# Designing a minibinder for holo-[acyl-carrier-protein] synthase

Our target is holo-[acyl-carrier-protein] synthase from Pseudomonadota.

Target sequence: MIIGIGTDICEINRIQPGAGFANKILSEAELEILQSKKNKQAYLAKRFAVKEAVSKAFGCGIGAKIAFKDITVLNDEFGAPFITISDNAKAKLPEFSNIHVSISDEKNYAIAYVVVERI

Starting binder: GLSYRERLEAFANGYLEIAREYGGEELAERLRERFNNLIEMMFGDEDEEEYSEEELEDILLFAMYIAEKRFYDFMAKNGYDLV

The predicted pose of the binder on its target:
Amino acid sequence: MIIGIGTDICEINRIQPGAGFANKILSEAELEILQSKKNKQAYLAKRFAVKEAVSKAFGCGIGAKIAFKDITVLNDEFGAPFITISDNAKAKLPEFSNIHVSISDEKNYAIAYVVVERI
Amino acid sequence: GLSYRERLEAFANGYLEIAREYGGEELAERLRERFNNLIEMMFGDEDEEEYSEEELEDILLFAMYIAEKRFYDFMAKNGYDLV
Repeated sequence: MIIGIGTDICEINRIQPGAGFANKILSEAELEILQSKKNKQAYLAKRFAVKEAVSKAFGCGIGAKIAFKDITVLNDEFGAPFITISDNAKAKLPEFSNIHVSISDEKNYAIAYVVVERI
Repeated sequence: GLSYRERLEAFANGYLEIAREYGGEELAERLRERFNNLIEMMFGDEDEEEYSEEELEDILLFAMYIAEKRFYDFMAKNGYDLV
């Protein structure tokens, strides 16, 4: 059963590529990956868009139930994005089985689609 | 001068006035609650001591963008077409 969907669109040039932004939104695992990225701005923009979309899919927005750092966006061996949620946030969120994500981007924009399901 | 927190508050006040014009004090109060949560997330009590001036400027610019996005999302969700 789909319990929520969320989408977000982000203008990449509006994302500040400095450490302040990164430290506010990226989990530790993502911060380690950022170190090796050539296009840090695009990486940050895509993670931001995904995290906004996740919070919309749960219907709560980023805040008391789920923070930016509670959401980690990684890539599998085929390059497909996947999401993990911290144990702290899982305790505050509705029960769910899977979170699905798709990311698309152009030169100036990144978009994320998120579907949350409970089996 | 104004602190980074106060600068974000001043920026957000512009959007509160627009919300007030469209939906009165009730709508503006609901938006203010969202902005208060954002402000606390971006400029908590210890953040200014933890971050450099350059990092705080980055955080401020990012927070302003989030406030803008949250404003348009909020207004659309409440049935107002602004653009």

Every structure and binding outcome here is a model's prediction, not an experimental finding.

## The charged residues of the binder's third helix

Let's begin with D58G and E68Y. The binder's Asp58 only grazes the target around Gln16, while its Glu68 forms a salt bridge with the target's Arg14. Computed binding goes down. Tyr68 finds no lasting partner, and nearby packing loosens. The lost bridge may be responsible, though glycine also tends to destabilize helices.

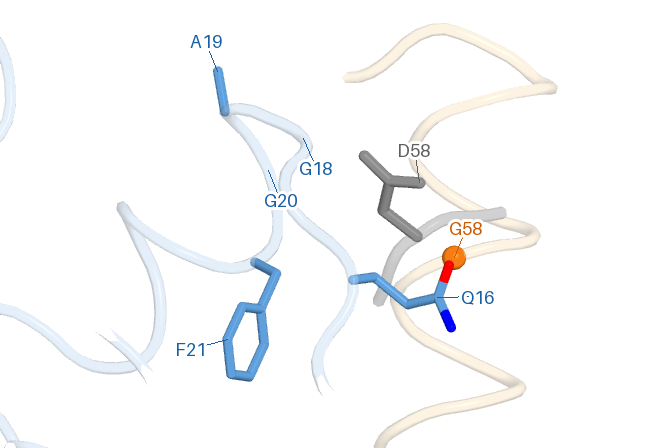
D58G near the target's Gln16 and Gly18 to Phe21, with the old side chain gray, the new orange and target residues blue. The close-ups each come from a single predicted structure, whose polar contacts are dashed; a bond that most other predictions lack is treated as absent in the text.

Next we pair E68L with K69R. Beside Glu68 and its bridge, the binder's Lys69 pairs with the target's Asp8, hydrogen-bonds to the Ile9 backbone and rests on Phe48. This mutant is a poorer predicted binder. Leu68 gives up the bridge. Arg69 keeps lysine's contacts but sits near the target's Lys56, where like charges may repel.

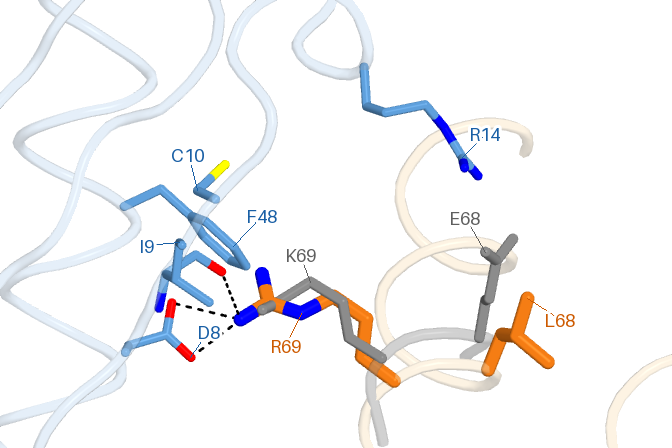
K69R and E68L with the target's Asp8, Ile9, Arg14 and Phe48.

Now K69R comes with D47N and D58S. Of the old residues, Lys69 reaches the target's Asp8, Asp58 hardly touches anything, and Asp47, in the binder's loop, pairs with the target's Lys24. Predicted binding is weaker. Arg69 behaves as before, Ser58 adds nothing, and neutral Asn47 loses the bridge, a plausible cost.

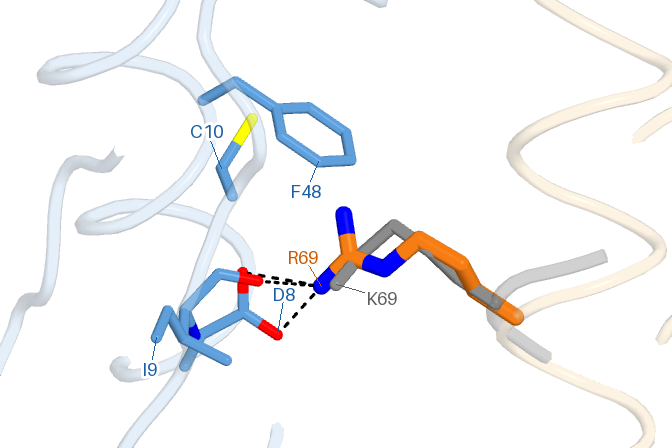
K69R beside the target's Asp8, Ile9, Cys10 and Phe48.

What about E55R with K69A? The binder's Glu55 lies against the target's Gly20, and Lys69 holds Asp8, Ile9 and Phe48. Computed binding falls sharply, and the model cannot place the binder reliably. Alanine is too short for lysine's contacts, which may explain it, but we cannot separate the changes.

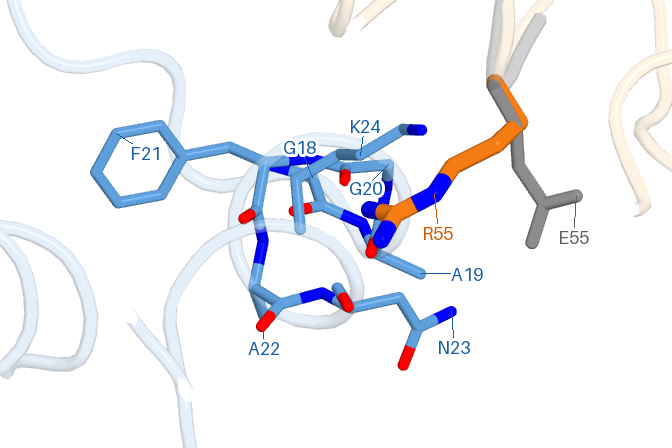
E55R laid onto the parent's pose, by the target's Gly18 to Lys24.

Then comes E68V alone, replacing the partner of the target's Arg14. Predicted binding weakens. Val68 makes no steady contact. Because this change stands alone, it is our best evidence that the parent benefits from an acid near Arg14.

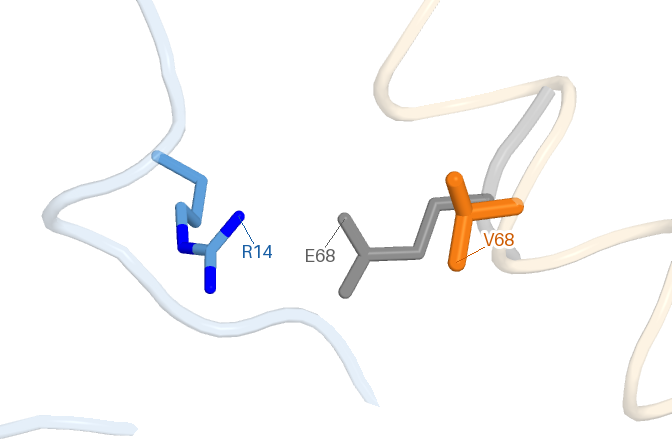
E68V and the target's Arg14.

## The binder's loop and flanking helices

Take Y51I, L61Q and D73L. The binder's Tyr51 leans on the target's Lys24, Leu61 on its Gln16, and Asp73 pairs with its Lys56 while lying near the like-charged Asp8. We get a poorer predicted binder. Ile51 and Gln61 drop their contacts, and Leu73 merely brushes Lys56. Those losses seem to outweigh any relief from repulsion.

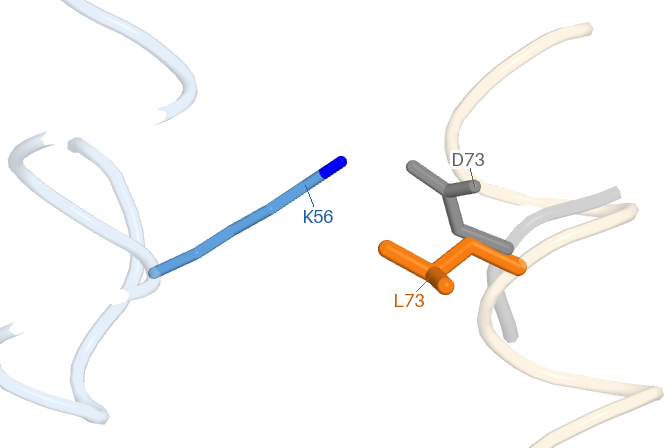
D73L and the target's Lys56.

The next mutant carries M41E, D47N and Y51L. All the old residues meet the target's Lys24, Met41 through a backbone hydrogen bond, and Met41 also touches the target's Ile62 and Phe68. Computed binding drops. Glu41 retains only Phe68, while Asn47 and Leu51 disengage. Loosening the hold on Lys24 probably matters.

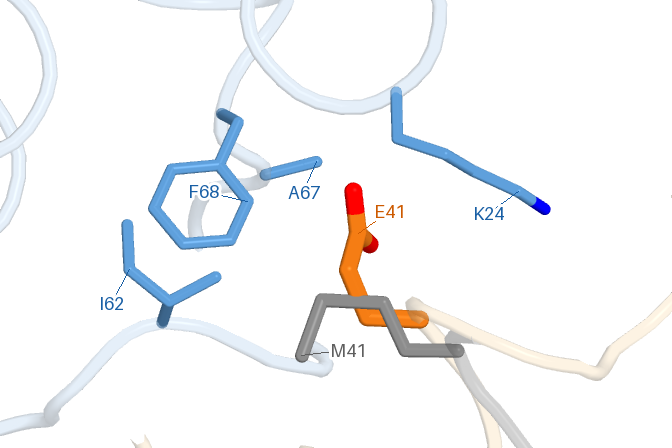
M41E with the target's Lys24, Ile62, Ala67 and Phe68.

## Around the target's Phe21, Phe48 and Arg14

Consider I59K, F62I and Y65M. The binder's Ile59 covers the target's Gly20 and Lys24, and Phe62 sits against Phe21, Ile25 and Phe48. Tyr65 touches the target's Cys10, Arg14 and Ile15 and hydrogen-bonds to the Glu11 backbone. Predicted binding is much weaker, with no trustworthy arrangement to inspect. Removing aromatic bulk while putting a positive charge beside Lys24 may disrupt the central packing.

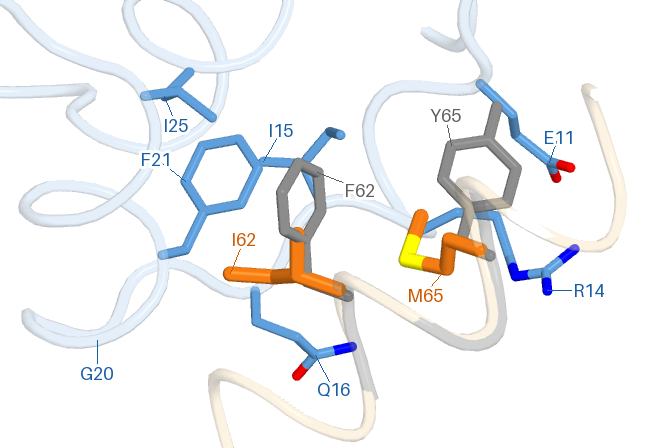
Y65M and F62I laid onto the parent's pose, near the target's Arg14, Ile15, Phe21 and Ile25.

Now we try L61N, K69F and R70K. Leu61 touches the target's Gln16, Lys69 bridges to its Asp8, and Arg70 to its Glu52. Computed binding goes far down, and the binder's position is uncertain. As with K69A, the positive charge facing Asp8 disappears, a suggestive pattern, although neither mutant isolates it.

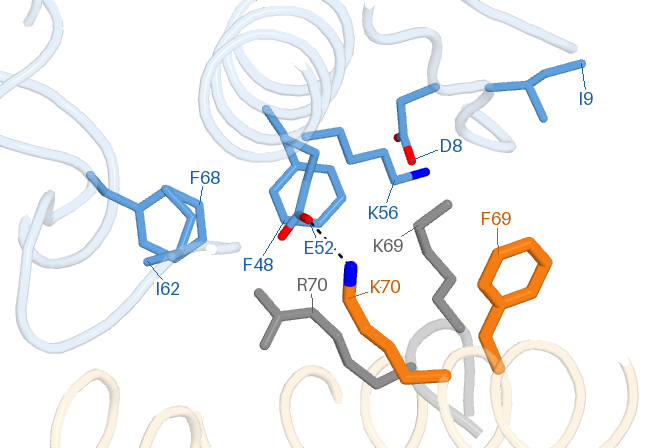
K69F and R70K near the target's Asp8, Phe48, Glu52 and Lys56.

Here are N37F and F62M. Asn37, on the binder's second helix, has no stable partner, while Phe62 contacts the target's Phe21, Ile25 and Phe48. This is a better predicted binder, and it becomes the parent. Phe37 lies across the target's loop at Ile62, Gly63 and Ala64, and Met62 settles against Ile15, Gln16 and Phe21. Newly buried nonpolar surface probably helps, though either change could be responsible.

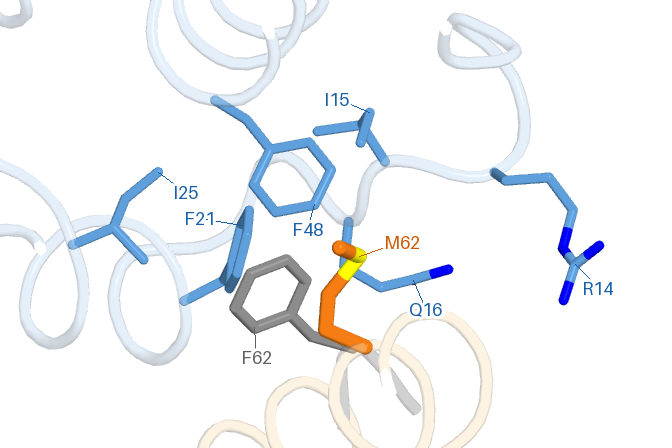
F62M among the target's Ile15, Gln16, Phe21, Ile25 and Phe48.

On that parent we make D58E and Y65F. Asp58 now touches the target's Gln16, and Tyr65 contacts its Cys10, Arg14 and Glu11 backbone. Predicted binding is about the same, so the parent stays. Glu58 gains a hydrogen bond to the target's Gly20 backbone, while Phe65 loses the one to Glu11 and reaches Phe48. The trades may cancel.

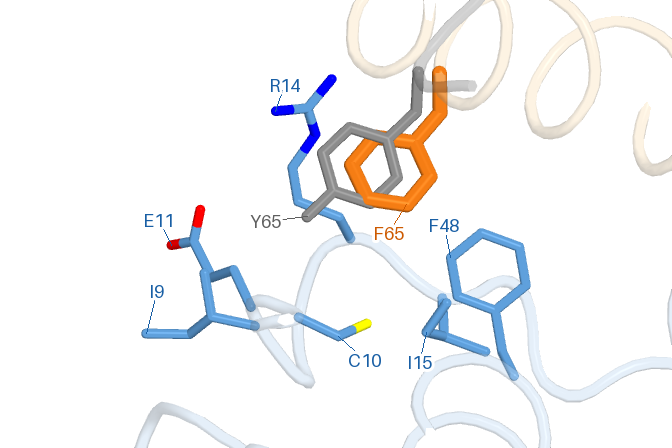
Y65F with the target's Cys10, Glu11, Arg14 and Phe48.

Next, E68L and K69Y replace the binder's salt-bridge partners for the target's Arg14 and Asp8. Down goes computed binding. Leu68 sits idle, and Tyr69 hydrogen-bonds to the target's Asp8 and Lys56 but leaves Ile9 and Phe48. Neutral hydrogen bonds apparently do not repay these losses.

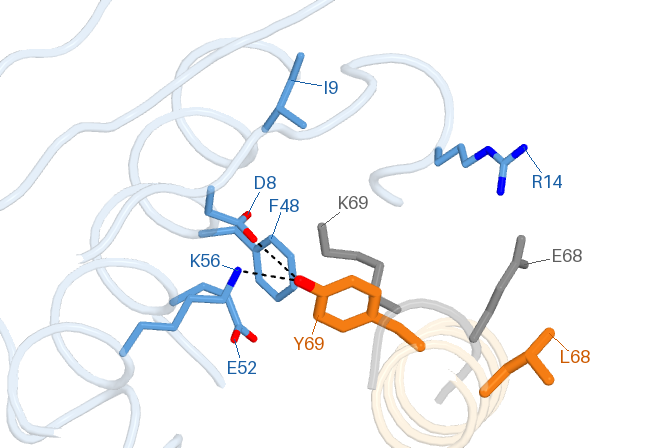
K69Y and E68L near the target's Asp8, Arg14, Phe48 and Lys56.

Now combine L61E, Y65W and K69R. Leu61 rests on the target's Gln16, Tyr65 by its Cys10, Glu11 and Arg14, and Lys69 by its Asp8, Ile9 and Phe48. Predicted binding is stronger, and we carry all three changes forward. Glu61 hydrogen-bonds to Gln16 and takes over the Arg14 bridge from the binder's Glu68. Trp65 spreads across the target's Arg14, Ile15 and Phe48, while Arg69 keeps the Asp8 bridge. K69R also appeared in poorer predicted binders, so I suspect the other changes contribute more, but none is isolated.

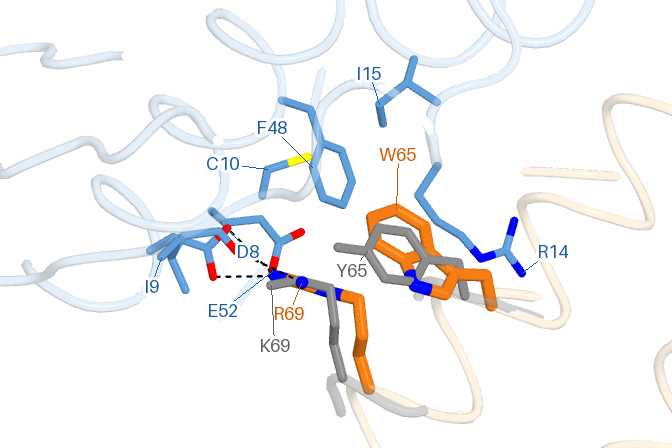
Y65W and K69R with the target's Asp8, Arg14, Ile15 and Phe48.

## Near the target's Phe68, Gly20 and Lys24

R70W, on its own, replaces the binder's arginine that pairs with the target's Glu52. Computed binding goes up, giving us a new parent. Trp70 hydrogen-bonds to Glu52 and presses against the target's Ile62 and Phe68. The binder's Arg34 also engages the target's Gly61 and Ile62 backbone. Tryptophan probably suits this site because its ring NH satisfies the acid while its face covers the nonpolar neighbors.

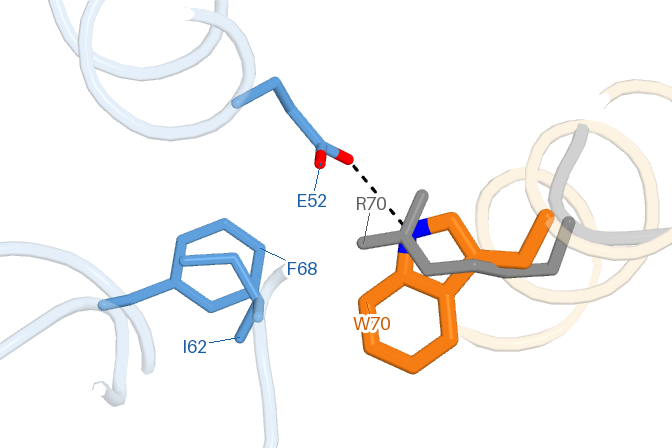
R70W with the target's Glu52, Ile62 and Phe68.

We turn to E46D and I59L. The binder's Glu46 has no steady contact, and Ile59 touches the target's Gly20 and Lys24. Predicted binding holds level, and we keep the parent. Asp46 remains unengaged, while Leu59 adds the target's Phe21. Small losses elsewhere may offset that.

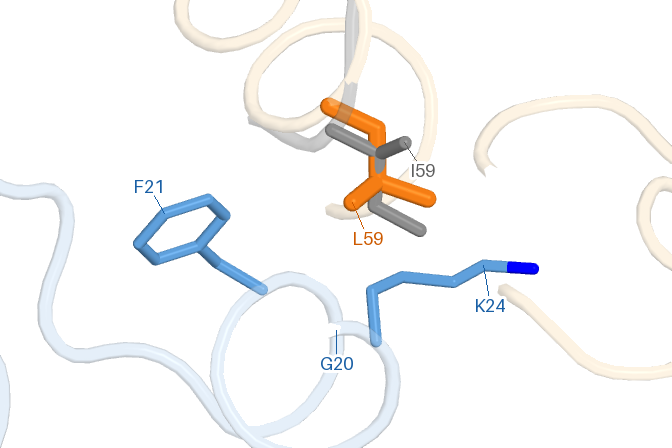
I59L, from the mutant with E46D, beside the target's Gly20, Phe21 and Lys24.

And I59L alone, replacing that same isoleucine over the target's Gly20 and Lys24? Computed binding is essentially unchanged, and the parent stands. Leucine again reaches Phe21, so either side chain seems to serve, and an added contact need not mean a predicted gain.

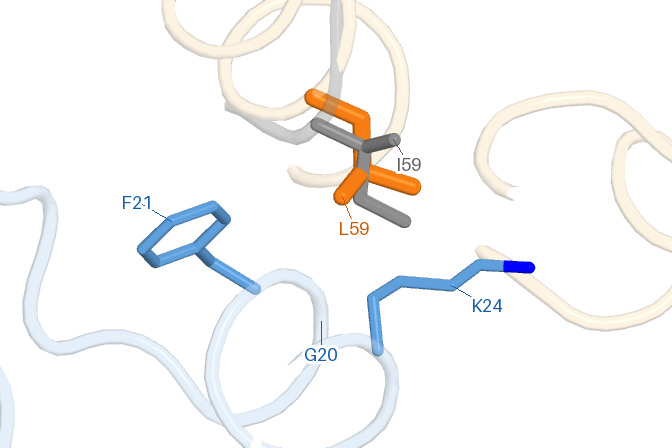
I59L alone with the target's Gly20, Phe21 and Lys24.

Now take E55T and M62W. Glu55 touches the target's Gly20, and Met62 its Arg14, Ile15, Gln16 and Phe21. The mutant is a poorer predicted binder. Trp62 keeps methionine's partners, but Thr55 scarcely reaches Gly20, and the binder's Tyr51 lets go of the target. Either the shorter threonine or the bulkier ring could be unsettling that edge.

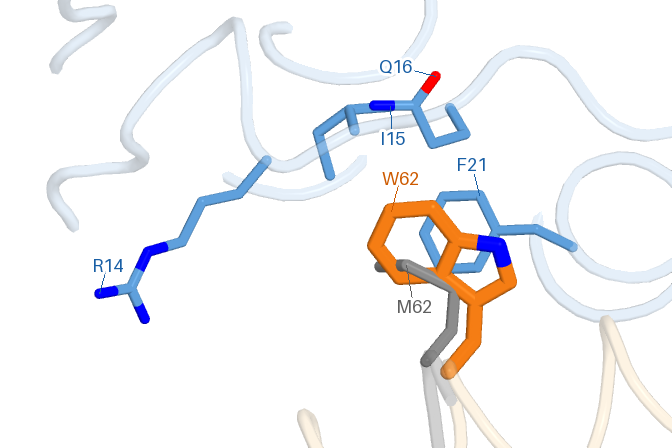
M62W against the target's Arg14, Ile15, Gln16 and Phe21.

Then we have M41F and W70R. Met41 touches the target's Phe68, and Trp70 its Glu52, Ile62 and Phe68. Predicted binding is weaker. Phe41 adds contact with the target's Lys24, and Arg70 restores the salt bridge, but tryptophan's packing and the binder's Arg34 contacts vanish. That fits what R70W showed, although Phe41 may share the cost.

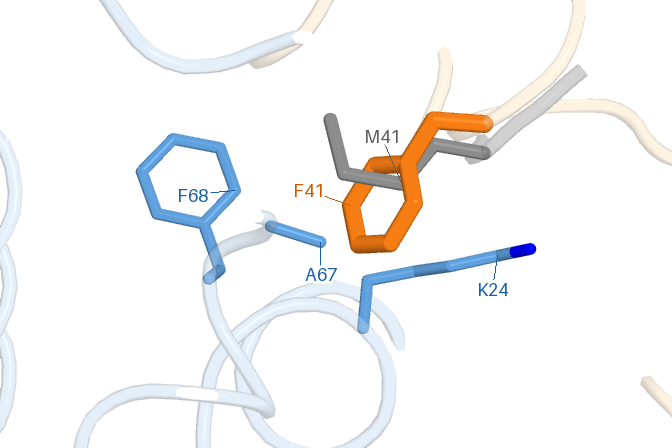
M41F with the target's Lys24, Ala67 and Phe68.

## The whole interface

The best design carries N37F, L61E, F62M, Y65W, K69R and R70W. It is a far better predicted binder than the start, with a confidently modelled interface.

Final binder: GLSYRERLEAFANGYLEIAREYGGEELAERLRERFNFLIEMMFGDEDEEEYSEEELEDILEMAMWIAERWFYDFMAKNGYDLV

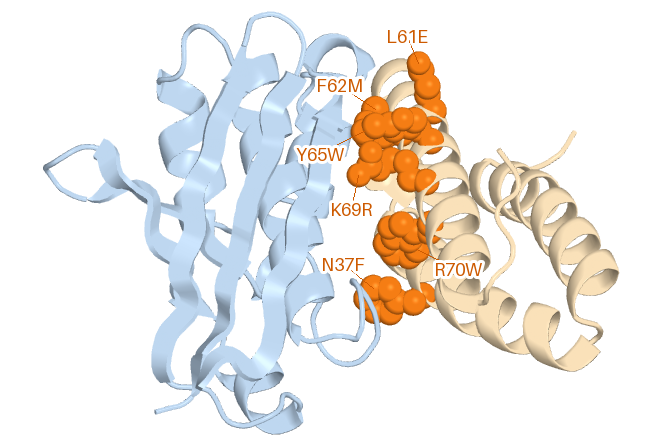
The final complex, with the target pale blue, the binder pale orange and the changed side chains as orange spheres.

So what does this target want? The predictions favor a nonpolar center on the binder's third helix: isoleucine or leucine at 59, with Met62, Trp65 and Ile66 covering the target's Ile15, Phe21 and Phe48. They favor tryptophan at binder position 70, our one isolated gain, where the target's Glu52 adjoins Ile62 and Phe68. The binder's Phe37, Arg34 and Met41 extend the interface along that same target loop.

Around this center, the predictions favor matching charges: lysine or arginine at binder position 69 for the target's Asp8, an acid at 61 or 68 for its Arg14, and the binder's Asp47, alongside Tyr51, for its Lys24. They argue against neutralizing position 69, leaving Arg14 without an acid, stripping the contacts around Lys24, or shrinking the central aromatics while adding charge beside them. Most of these lessons come from combined changes, so they say more about regions than about single residues.